Mutating a nanobody against a spermine/spermidine acetyltransferase

The surface covered by this nanobody was a stretch of beta sheet, with neighbouring helices and loops, on a spermine/spermidine acetyltransferase from Rhodobacterales. All structures and effects on binding were computed rather than measured.

The target sequence was: MALLDAALRQLSADLGDAHSAGLDALRAGLTGKIPAAYGLLALEGDLIGAALFGPLFSTVRGAAGVYVSDLWVTEAARGQGLGRTLLSEVARRAGTLWQAEWMMLAVYAHTPASRRFYERLGFEAQPQATQMRLPQPAMRRLKGEDG

The starting nanobody was: QVQLVESGGGLVQAGDSLRLSCAASGRTDSILLVAWFRQAPGKEREFVAAIIWRSGSTYYADSVRGRFTISKDNAKNTVNLRMNSLKSEDTAIYYCAAIVGDPGRITVVFVNDNYWGQGTQVTVSS

Computed backbone of the complex, before any changes:
Amino acid sequence: MALLDAALRQLSADLGDAHSAGLDALRAGLTGKIPAAYGLLALEGDLIGAALFGPLFSTVRGAAGVYVSDLWVTEAARGQGLGRTLLSEVARRAGTLWQAEWMMLAVYAHTPASRRFYERLGFEAQPQATQMRLPQPAMRRLKGEDG
Amino acid sequence: QVQLVESGGGLVQAGDSLRLSCAASGRTDSILLVAWFRQAPGKEREFVAAIIWRSGSTYYADSVRGRFTISKDNAKNTVNLRMNSLKSEDTAIYYCAAIVGDPGRITVVFVNDNYWGQGTQVTVSS
């Protein structure tokens, strides 16, 4: 958990994402109470990469999928195919655990090298889908917490 | 095939120290890391500390940083958790867990598959 947390903290710093939500989701998923997240660690004597992933279900697609919420490789380990290795293991584990048949993730606009990496693996952009996010103040209002 | 046995739990007073041990047996050459978790009554199991077997690097939960120290004894295949300045909120069953894999240059491990000990009770009275 701390090793995956350390990897997520580095990824969050690189992308500017809040770290605390990742730790809470990891703890919930990895303690096994209700699996919300699954994790991989890559070790070469010490931690060199990590992936965080979970099930994604869609009746429109007719099969379960996997969402990769985090993929991280240390700078020293980049260029060794570790990202592909981690994603391959995500696919194998998700296939075994919930029969996942497709994989989804998000690529931030300011990371074009990451986009090329995923495109080489066969990922296709979804330009006709709009992702909508409900941020914390509005989420509290929707739950009825802020009158 | 790795077996883990925790020991060293007990009843102590707030401010006291305790030392937990996690003895590993079986295919111990396959151990990549060892971690301590704890579970208080009615709460979820939570991470406490971890040590990378080969490098000796250590990691701690914020709630125990500065009070707890994880270390390993290669000769005895044991991992110790020294707990200082104990508080009533440290009361829990403490579990050790191991993540195993084949030794190699790069090893990818699934953190959801691990070996667990049976737990040792730590009770801190005020």
């Amino acid at each position: 958990m701390a090793l995956l947390d350390a990897a997520l903290r580095q990824l969050s710093a690189d992308l500017g994402d809040a770290h605390s939500a990742g730790l809470d989701a990891l703890r919930a998923g990895l303690t096994g109470k209700i699996p919300a997240a699954y994790g991989l660690l890559a070790l070469e004597g010490d931690l060199i990469g990590a992936a965080l992933f979970g099930p994604l279900f869609s009746t429109v697609r007719g099969a379960a999928g996997v969402y990769v919420s985090d993929l991280w490789v240390t700078e020293a380990a980049r260029g060794q195919g570790l990202g592909r290795t981690l994603l391959s293991e995500v696919a194998r584990r998700a296939g075994t655990l919930w029969q996942a048949e497709w994989m989804m993730l998000a690529v931030y606009a300011h990371t074009p090298a990451s986009r090329r990496f995923y495109e080489r693996l066969g990922f296709e952009a979804q330009p006709q889908a709009t992702q909508m996010r409900l941020p914390q103040p509005a989420m509290r209002r929707l739950k009825g917490e802020d009158g | 095939q790795v077996q883990l046995v925790e020991s060293g739990g007990g009843l102590v007073q707030a401010g006291d120290s305790l030392r937990l041990s996690c003895a590993a047996s079986g295919r111990t050459d396959s151990i990549l890391l060892v971690a301590w978790f704890r579970q208080a009554p009615g709460k979820e199991r939570e991470f406490v500390a971890a040590i990378i077997w080969r490098s000796g690097s250590t990691y701690y939960a914020d709630s125990v940083r500065g009070r707890f120290t994880i270390s390993k004894d290669n000769a005895k295949n044991t991992v110790n958790l020294r707990m200082n300045s104990l508080k009533s909120e440290d009361t829990a069953i403490y579990y050790c867990a191991a993540i195993v894999g084949d030794p190699g240059r790069i090893t990818v491990v699934f953190v959801n598959d691990n070996y667990w000990g049976q737990g040792t009770q730590v009770t801190v009275s005020s």

Numbering ran sequentially along each chain, with no antibody scheme. The binder's CDR3 lay along a target strand, with T107, V109 and V111 making backbone hydrogen bonds to target L43, L41 and G39. Each mutant was built on the baseline, the best binder so far, and its mutations were kept only if they improved on it.

The first mutant, S55E/I106F, left predicted binding about the same. Position 55 lost its packing on target D46, while the larger ring at 106 kept target I48 and exchanged E44 for Q80 and L82.

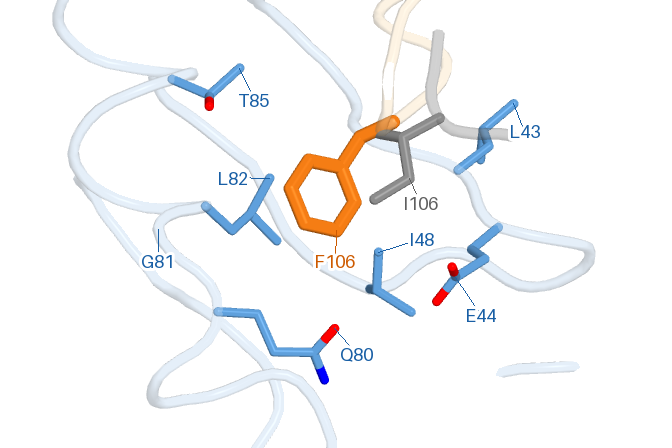
I106F is shown with the old side chain gray, the new one orange, and target residues including E44, I48, Q80 and L82 blue. The close-ups each come from a single predicted structure, whose polar contacts are dashed; the text goes by what most predictions agree on, which may be fewer bonds.

I106L/D113R also made no real difference to the prediction. Leucine settled against target I48 and L82. Reversing the charge at 113 removed a salt bridge to target R93, so that bridge was either dispensable or compensated for.

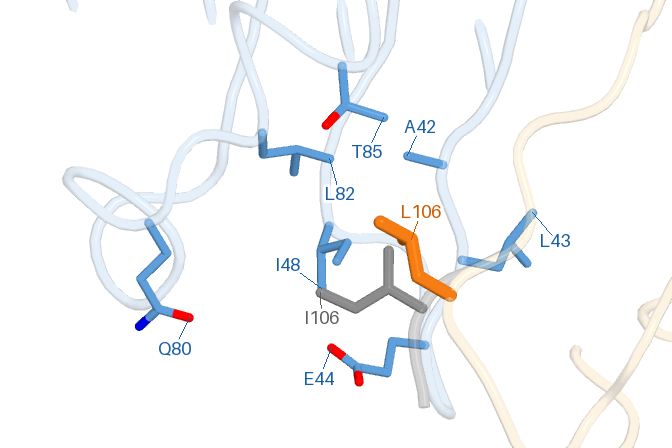
I106L is shown near target E44, I48 and L82.

I52F/R105W produced a predicted loss. I52 had rested on target L3, and R105 had formed a salt bridge with target E44. Two bulky rings may have been hard to accommodate, but the mutant could not be placed reliably, so its contacts offered no explanation.

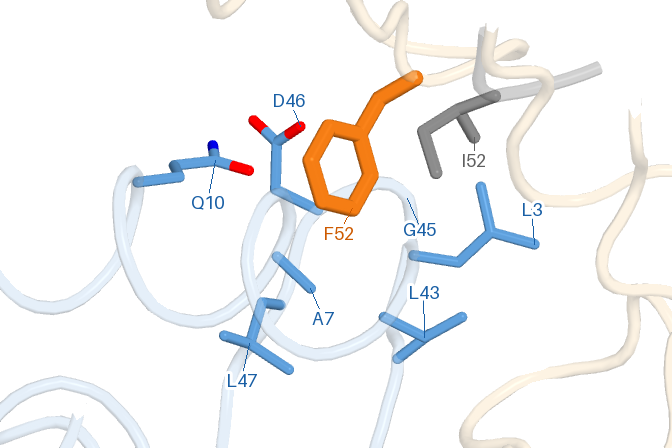
I52F appears beside target L3, L43, D46 and L47.

D102E/V108I gave a predicted gain and became the baseline. Position 102 had no stable contact before or after. In a shifted pose, I108 kept valine's contacts with target L40, A42, L86 and E89 and added T85. Its extra carbon plausibly filled the space between strand and helix better, although neither mutation was tested alone.

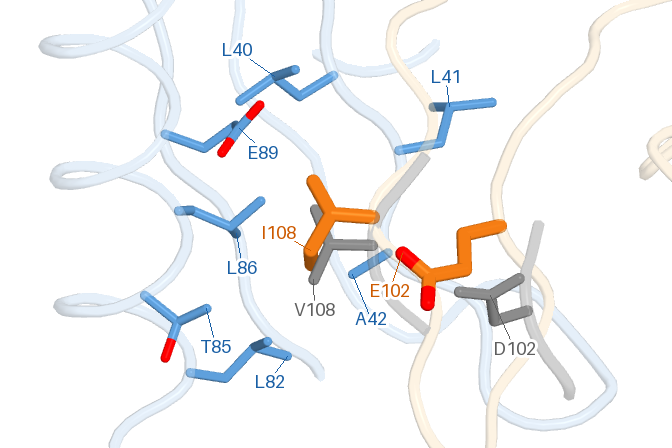
V108I and D102E are shown with target L40, A42, T85, L86 and E89.

L32Q/L33I, in CDR1, brought a further predicted gain and was carried forward. Neither leucine had a steady contact in the baseline, and their replacements only grazed target L43 and L41, respectively. The benefit may have been indirect, since the pose moved and binder S55 gained a backbone hydrogen bond to target G45.

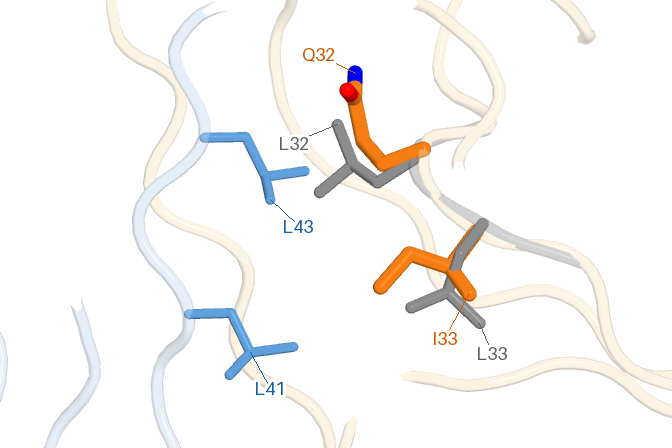
L33I and L32Q appear by target L41 and L43, with the old binder laid onto the new pose.

With S55L/R105V came a predicted loss. Leucine lay against target G45 without serine's backbone bond, and valine could not replace the salt bridge to target E44. Hydrophobic side chains seemed a poor trade at this acidic turn.

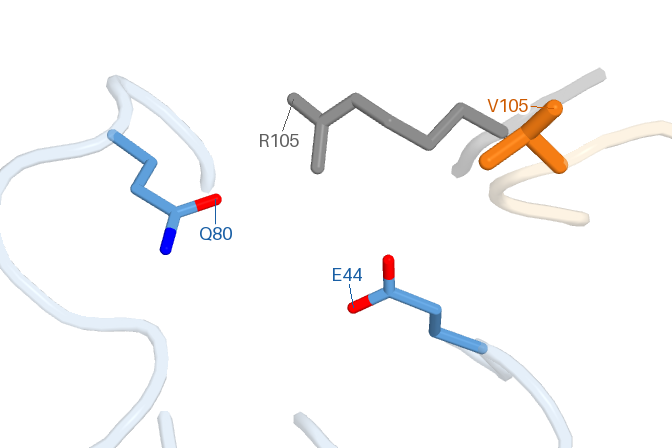
R105V is shown beside target E44 and Q80.

I108M/D113V was a predicted loss too. Methionine retained all of isoleucine's packing partners, but V113 gave up the bridge to target R93, and neighbouring binder N112 lost target Y38 and G39. The cost may have come from loosening that end of CDR3.

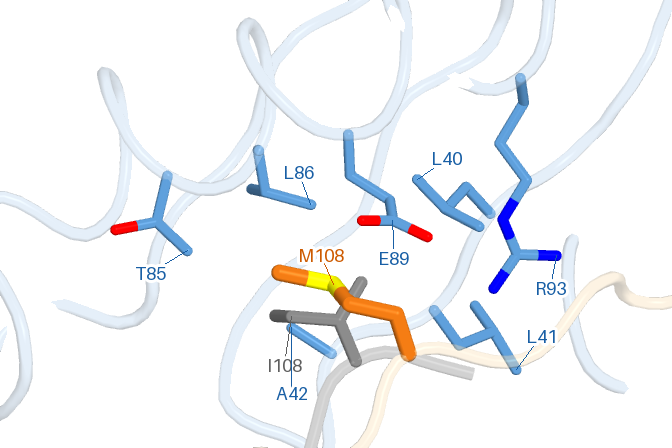
I108M appears among target L40, A42, T85, L86 and R93.

N112K/N114A was about neutral in the prediction. Lysine stayed on target Y38 but dropped the hydrogen bond to G39, while A114 made only a faint new contact with target L30.

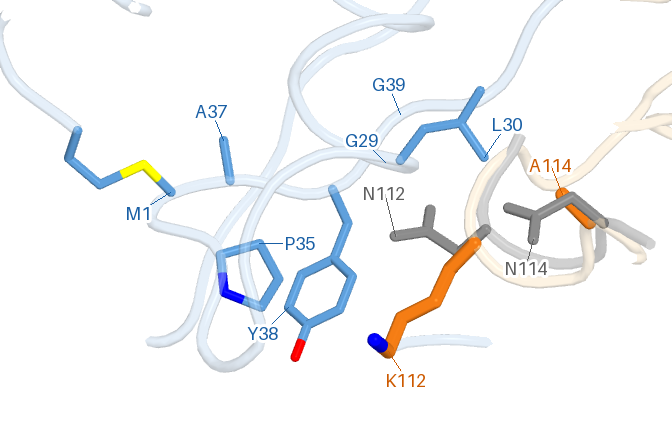
N112K and N114A are shown with target L30, Y38 and G39.

Q32E/I52V led to a predicted loss. Position 32 still only brushed target L43, and the smaller V52 left the target's G45 to L47 loop for L3. Binder S55 traded its backbone bond with target G45 for a hydrogen bond to D46. These small rearrangements did not identify a cause.

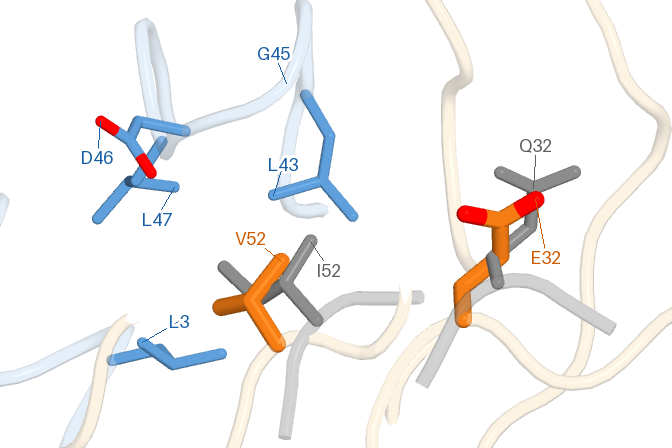
I52V and Q32E appear near target L3, L43, G45 and D46.

I108K/V111E also registered a predicted loss. K108 formed a salt bridge with target E89 but abandoned L40, A42, T85 and L86. E111 found hydrogen bonds at the target's N terminus while losing its packing on target G39 and L41. The new polar contacts apparently did not repay the lost hydrophobic burial.

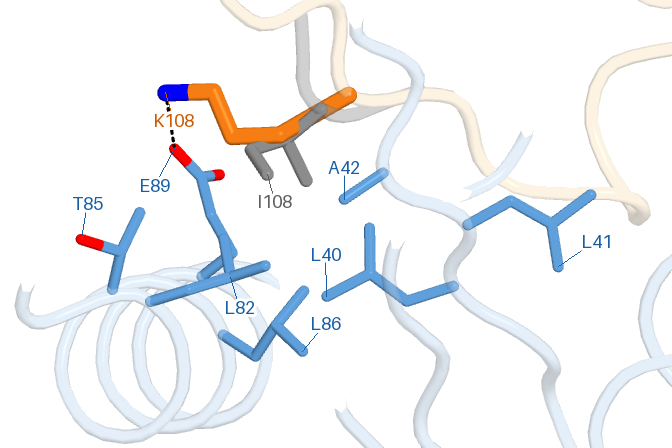
I108K is shown among target L40, A42, L86 and E89.

A large predicted loss followed V109M/F110Y. M109 kept target L41 and added L43. Y110 hydrogen-bonded to target E89 but lost phenylalanine's contacts with Y38 and L97, suggesting that the hydroxyl drew the ring out of its seat. The methionine could also have contributed.

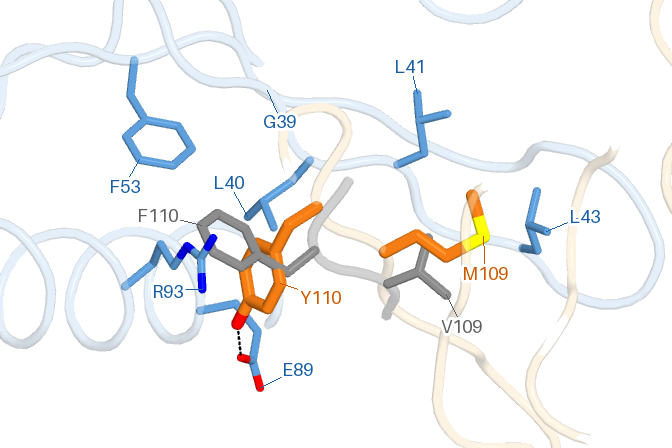
F110Y and V109M appear with target L40, L41, L43, E89 and R93.

W53S/S57A, in CDR2, delivered a predicted gain and joined the baseline. Position 53 had no stable contact in either form, and A57 actually surrendered a hydrogen bond to target D46. However, binder I52 now met target L43, and binder Y59 bonded to the backbone of target L47. Smaller side chains may have let the loop settle more favorably.

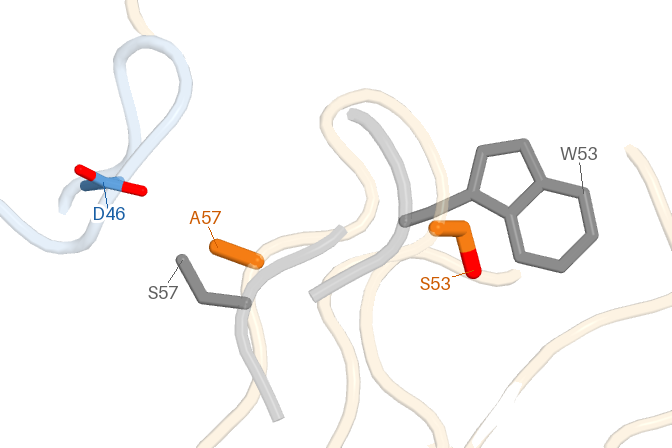
S57A and W53S are shown with target D46.

S55R/F110W caused a large predicted loss. Arginine lost serine's hydrogen bond to target G45. Tryptophan picked up target E89 but left Y38 and L97, and binder I108 came away from target L86, as though the bigger ring crowded the site.

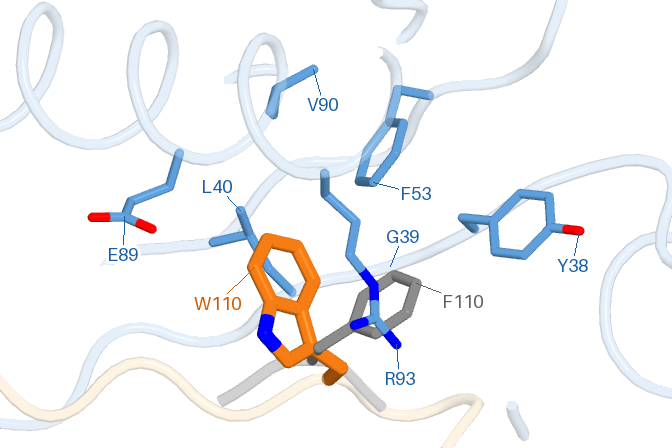
F110W appears among target Y38, L40, F53, E89 and R93.

For Y59F/T107N, the result was a predicted loss. N107 preserved the backbone bond to target L43. F59, lacking a hydroxyl, lost the bond to target L47 and lay against H19 instead, which made it the likelier cause.

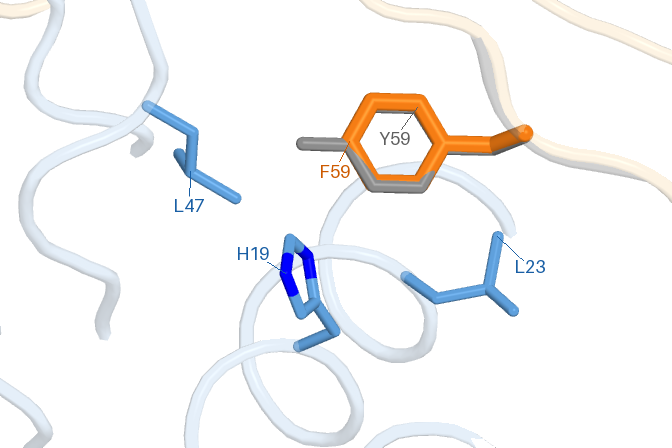
Y59F is shown near target H19, L23 and L47, with the old binder laid onto the new pose.

I108L/N112L suffered a large predicted loss. Leucine at 108 lost target L40 and L86 while gaining E89, hinting that branching mattered as well as hydrophobicity. L112 remained on target Y38 but could not reproduce asparagine's hydrogen bonds to the backbone of A37 and G39.

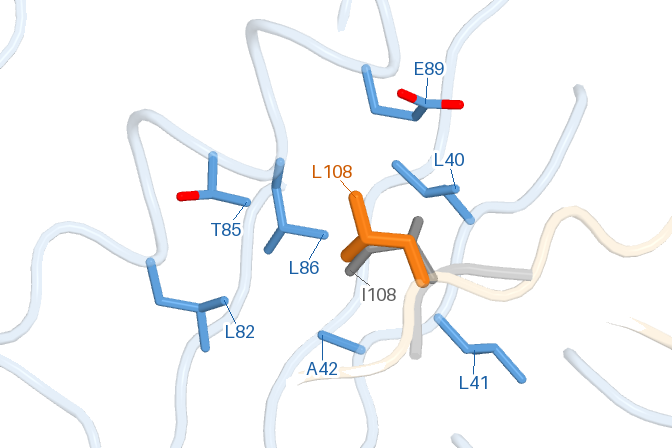
I108L appears among target L40, A42, T85, L86 and E89.

V109A/F110L likewise gave a large predicted loss. Alanine kept the backbone bond to target L41 but no longer packed against it. L110 held target L40 and F53 and lost Y38, R93 and L97, so packing thinned on both faces of the strand.

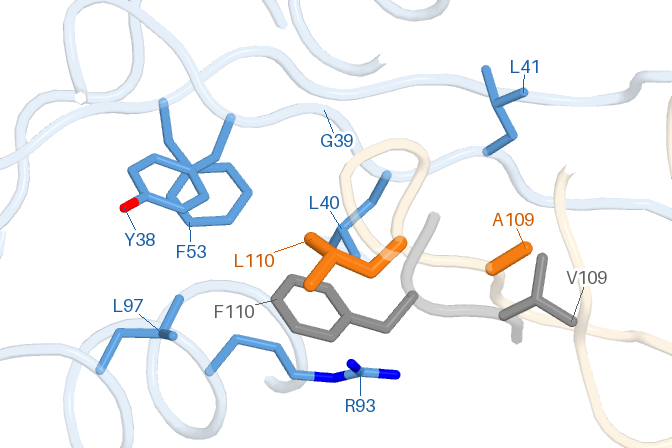
F110L and V109A are shown with target Y38, L40, L41, F53 and L97.

P103R/F110L left the prediction essentially unchanged. Position 103 made no lasting contact either way, and L110 lost target R93 and L97 but this time held Y38 along with L40 and F53. That pointed to V109A, alone or in combination, as the source of the previous loss, unless R103 was compensating here.

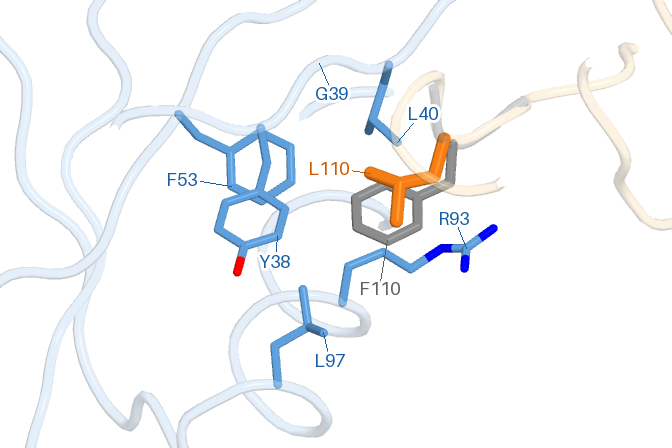
F110L appears among target Y38, L40, F53, R93 and L97.

Y59D/F110T returned a predicted loss. D59 exchanged the hydrogen bond to target L47 for contact with A2. The small, polar threonine retained target L40 and R93 but lost Y38, F53 and L97, probably leaving the hydrophobic site underfilled.

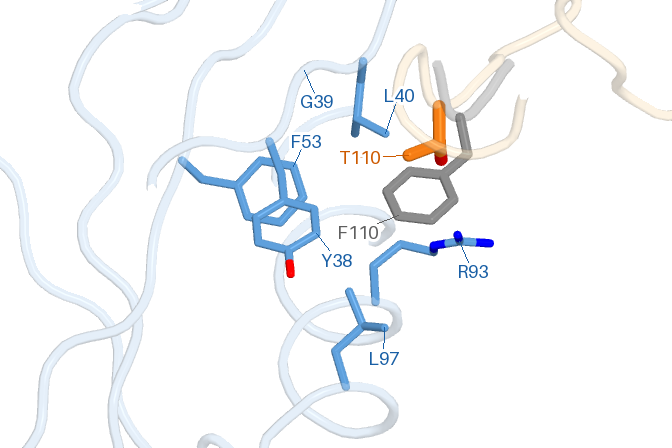
F110T is shown among target Y38, L40, F53, R93 and L97.

The best design therefore combined D102E/V108I, L32Q/L33I and W53S/S57A. It showed a large predicted gain over the start, with an interface modelled at moderate confidence.

Its sequence was: QVQLVESGGGLVQAGDSLRLSCAASGRTDSIQIVAWFRQAPGKEREFVAAIISRSGATYYADSVRGRFTISKDNAKNTVNLRMNSLKSEDTAIYYCAAIVGEPGRITIVFVNDNYWGQGTQVTVSS

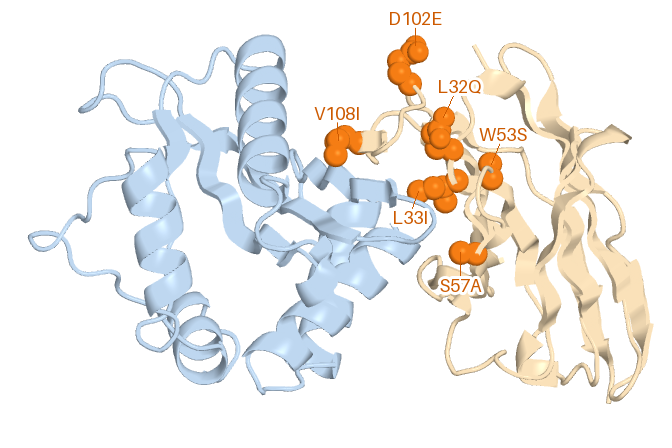
The whole final complex is shown with the target pale blue, the binder pale orange, and side chains that differ from the start as orange spheres.

What the predictions favored was a CDR3 paired with the target strand through the backbone of binder positions 107, 109 and 111, with well-fitted hydrophobic side chains along it. That meant isoleucine at 108, between strand and helix, valines at 109 and 111 against target L41, and phenylalanine at 110, where leucine was tolerated in one pairing. Around this core, they favored small residues at 53 and 57, hydrogen bonds from binder S55 and Y59 to the target backbone, and binder R105 opposite target E44.

Mutants with lysine, leucine or methionine at 108, alanine or methionine at 109, or tyrosine, tryptophan or threonine at 110 all showed predicted losses, though each carried a second mutation that could have shared the blame. Above all, the predictions argued against giving up close hydrophobic packing in this core for a new salt bridge or hydrogen bond.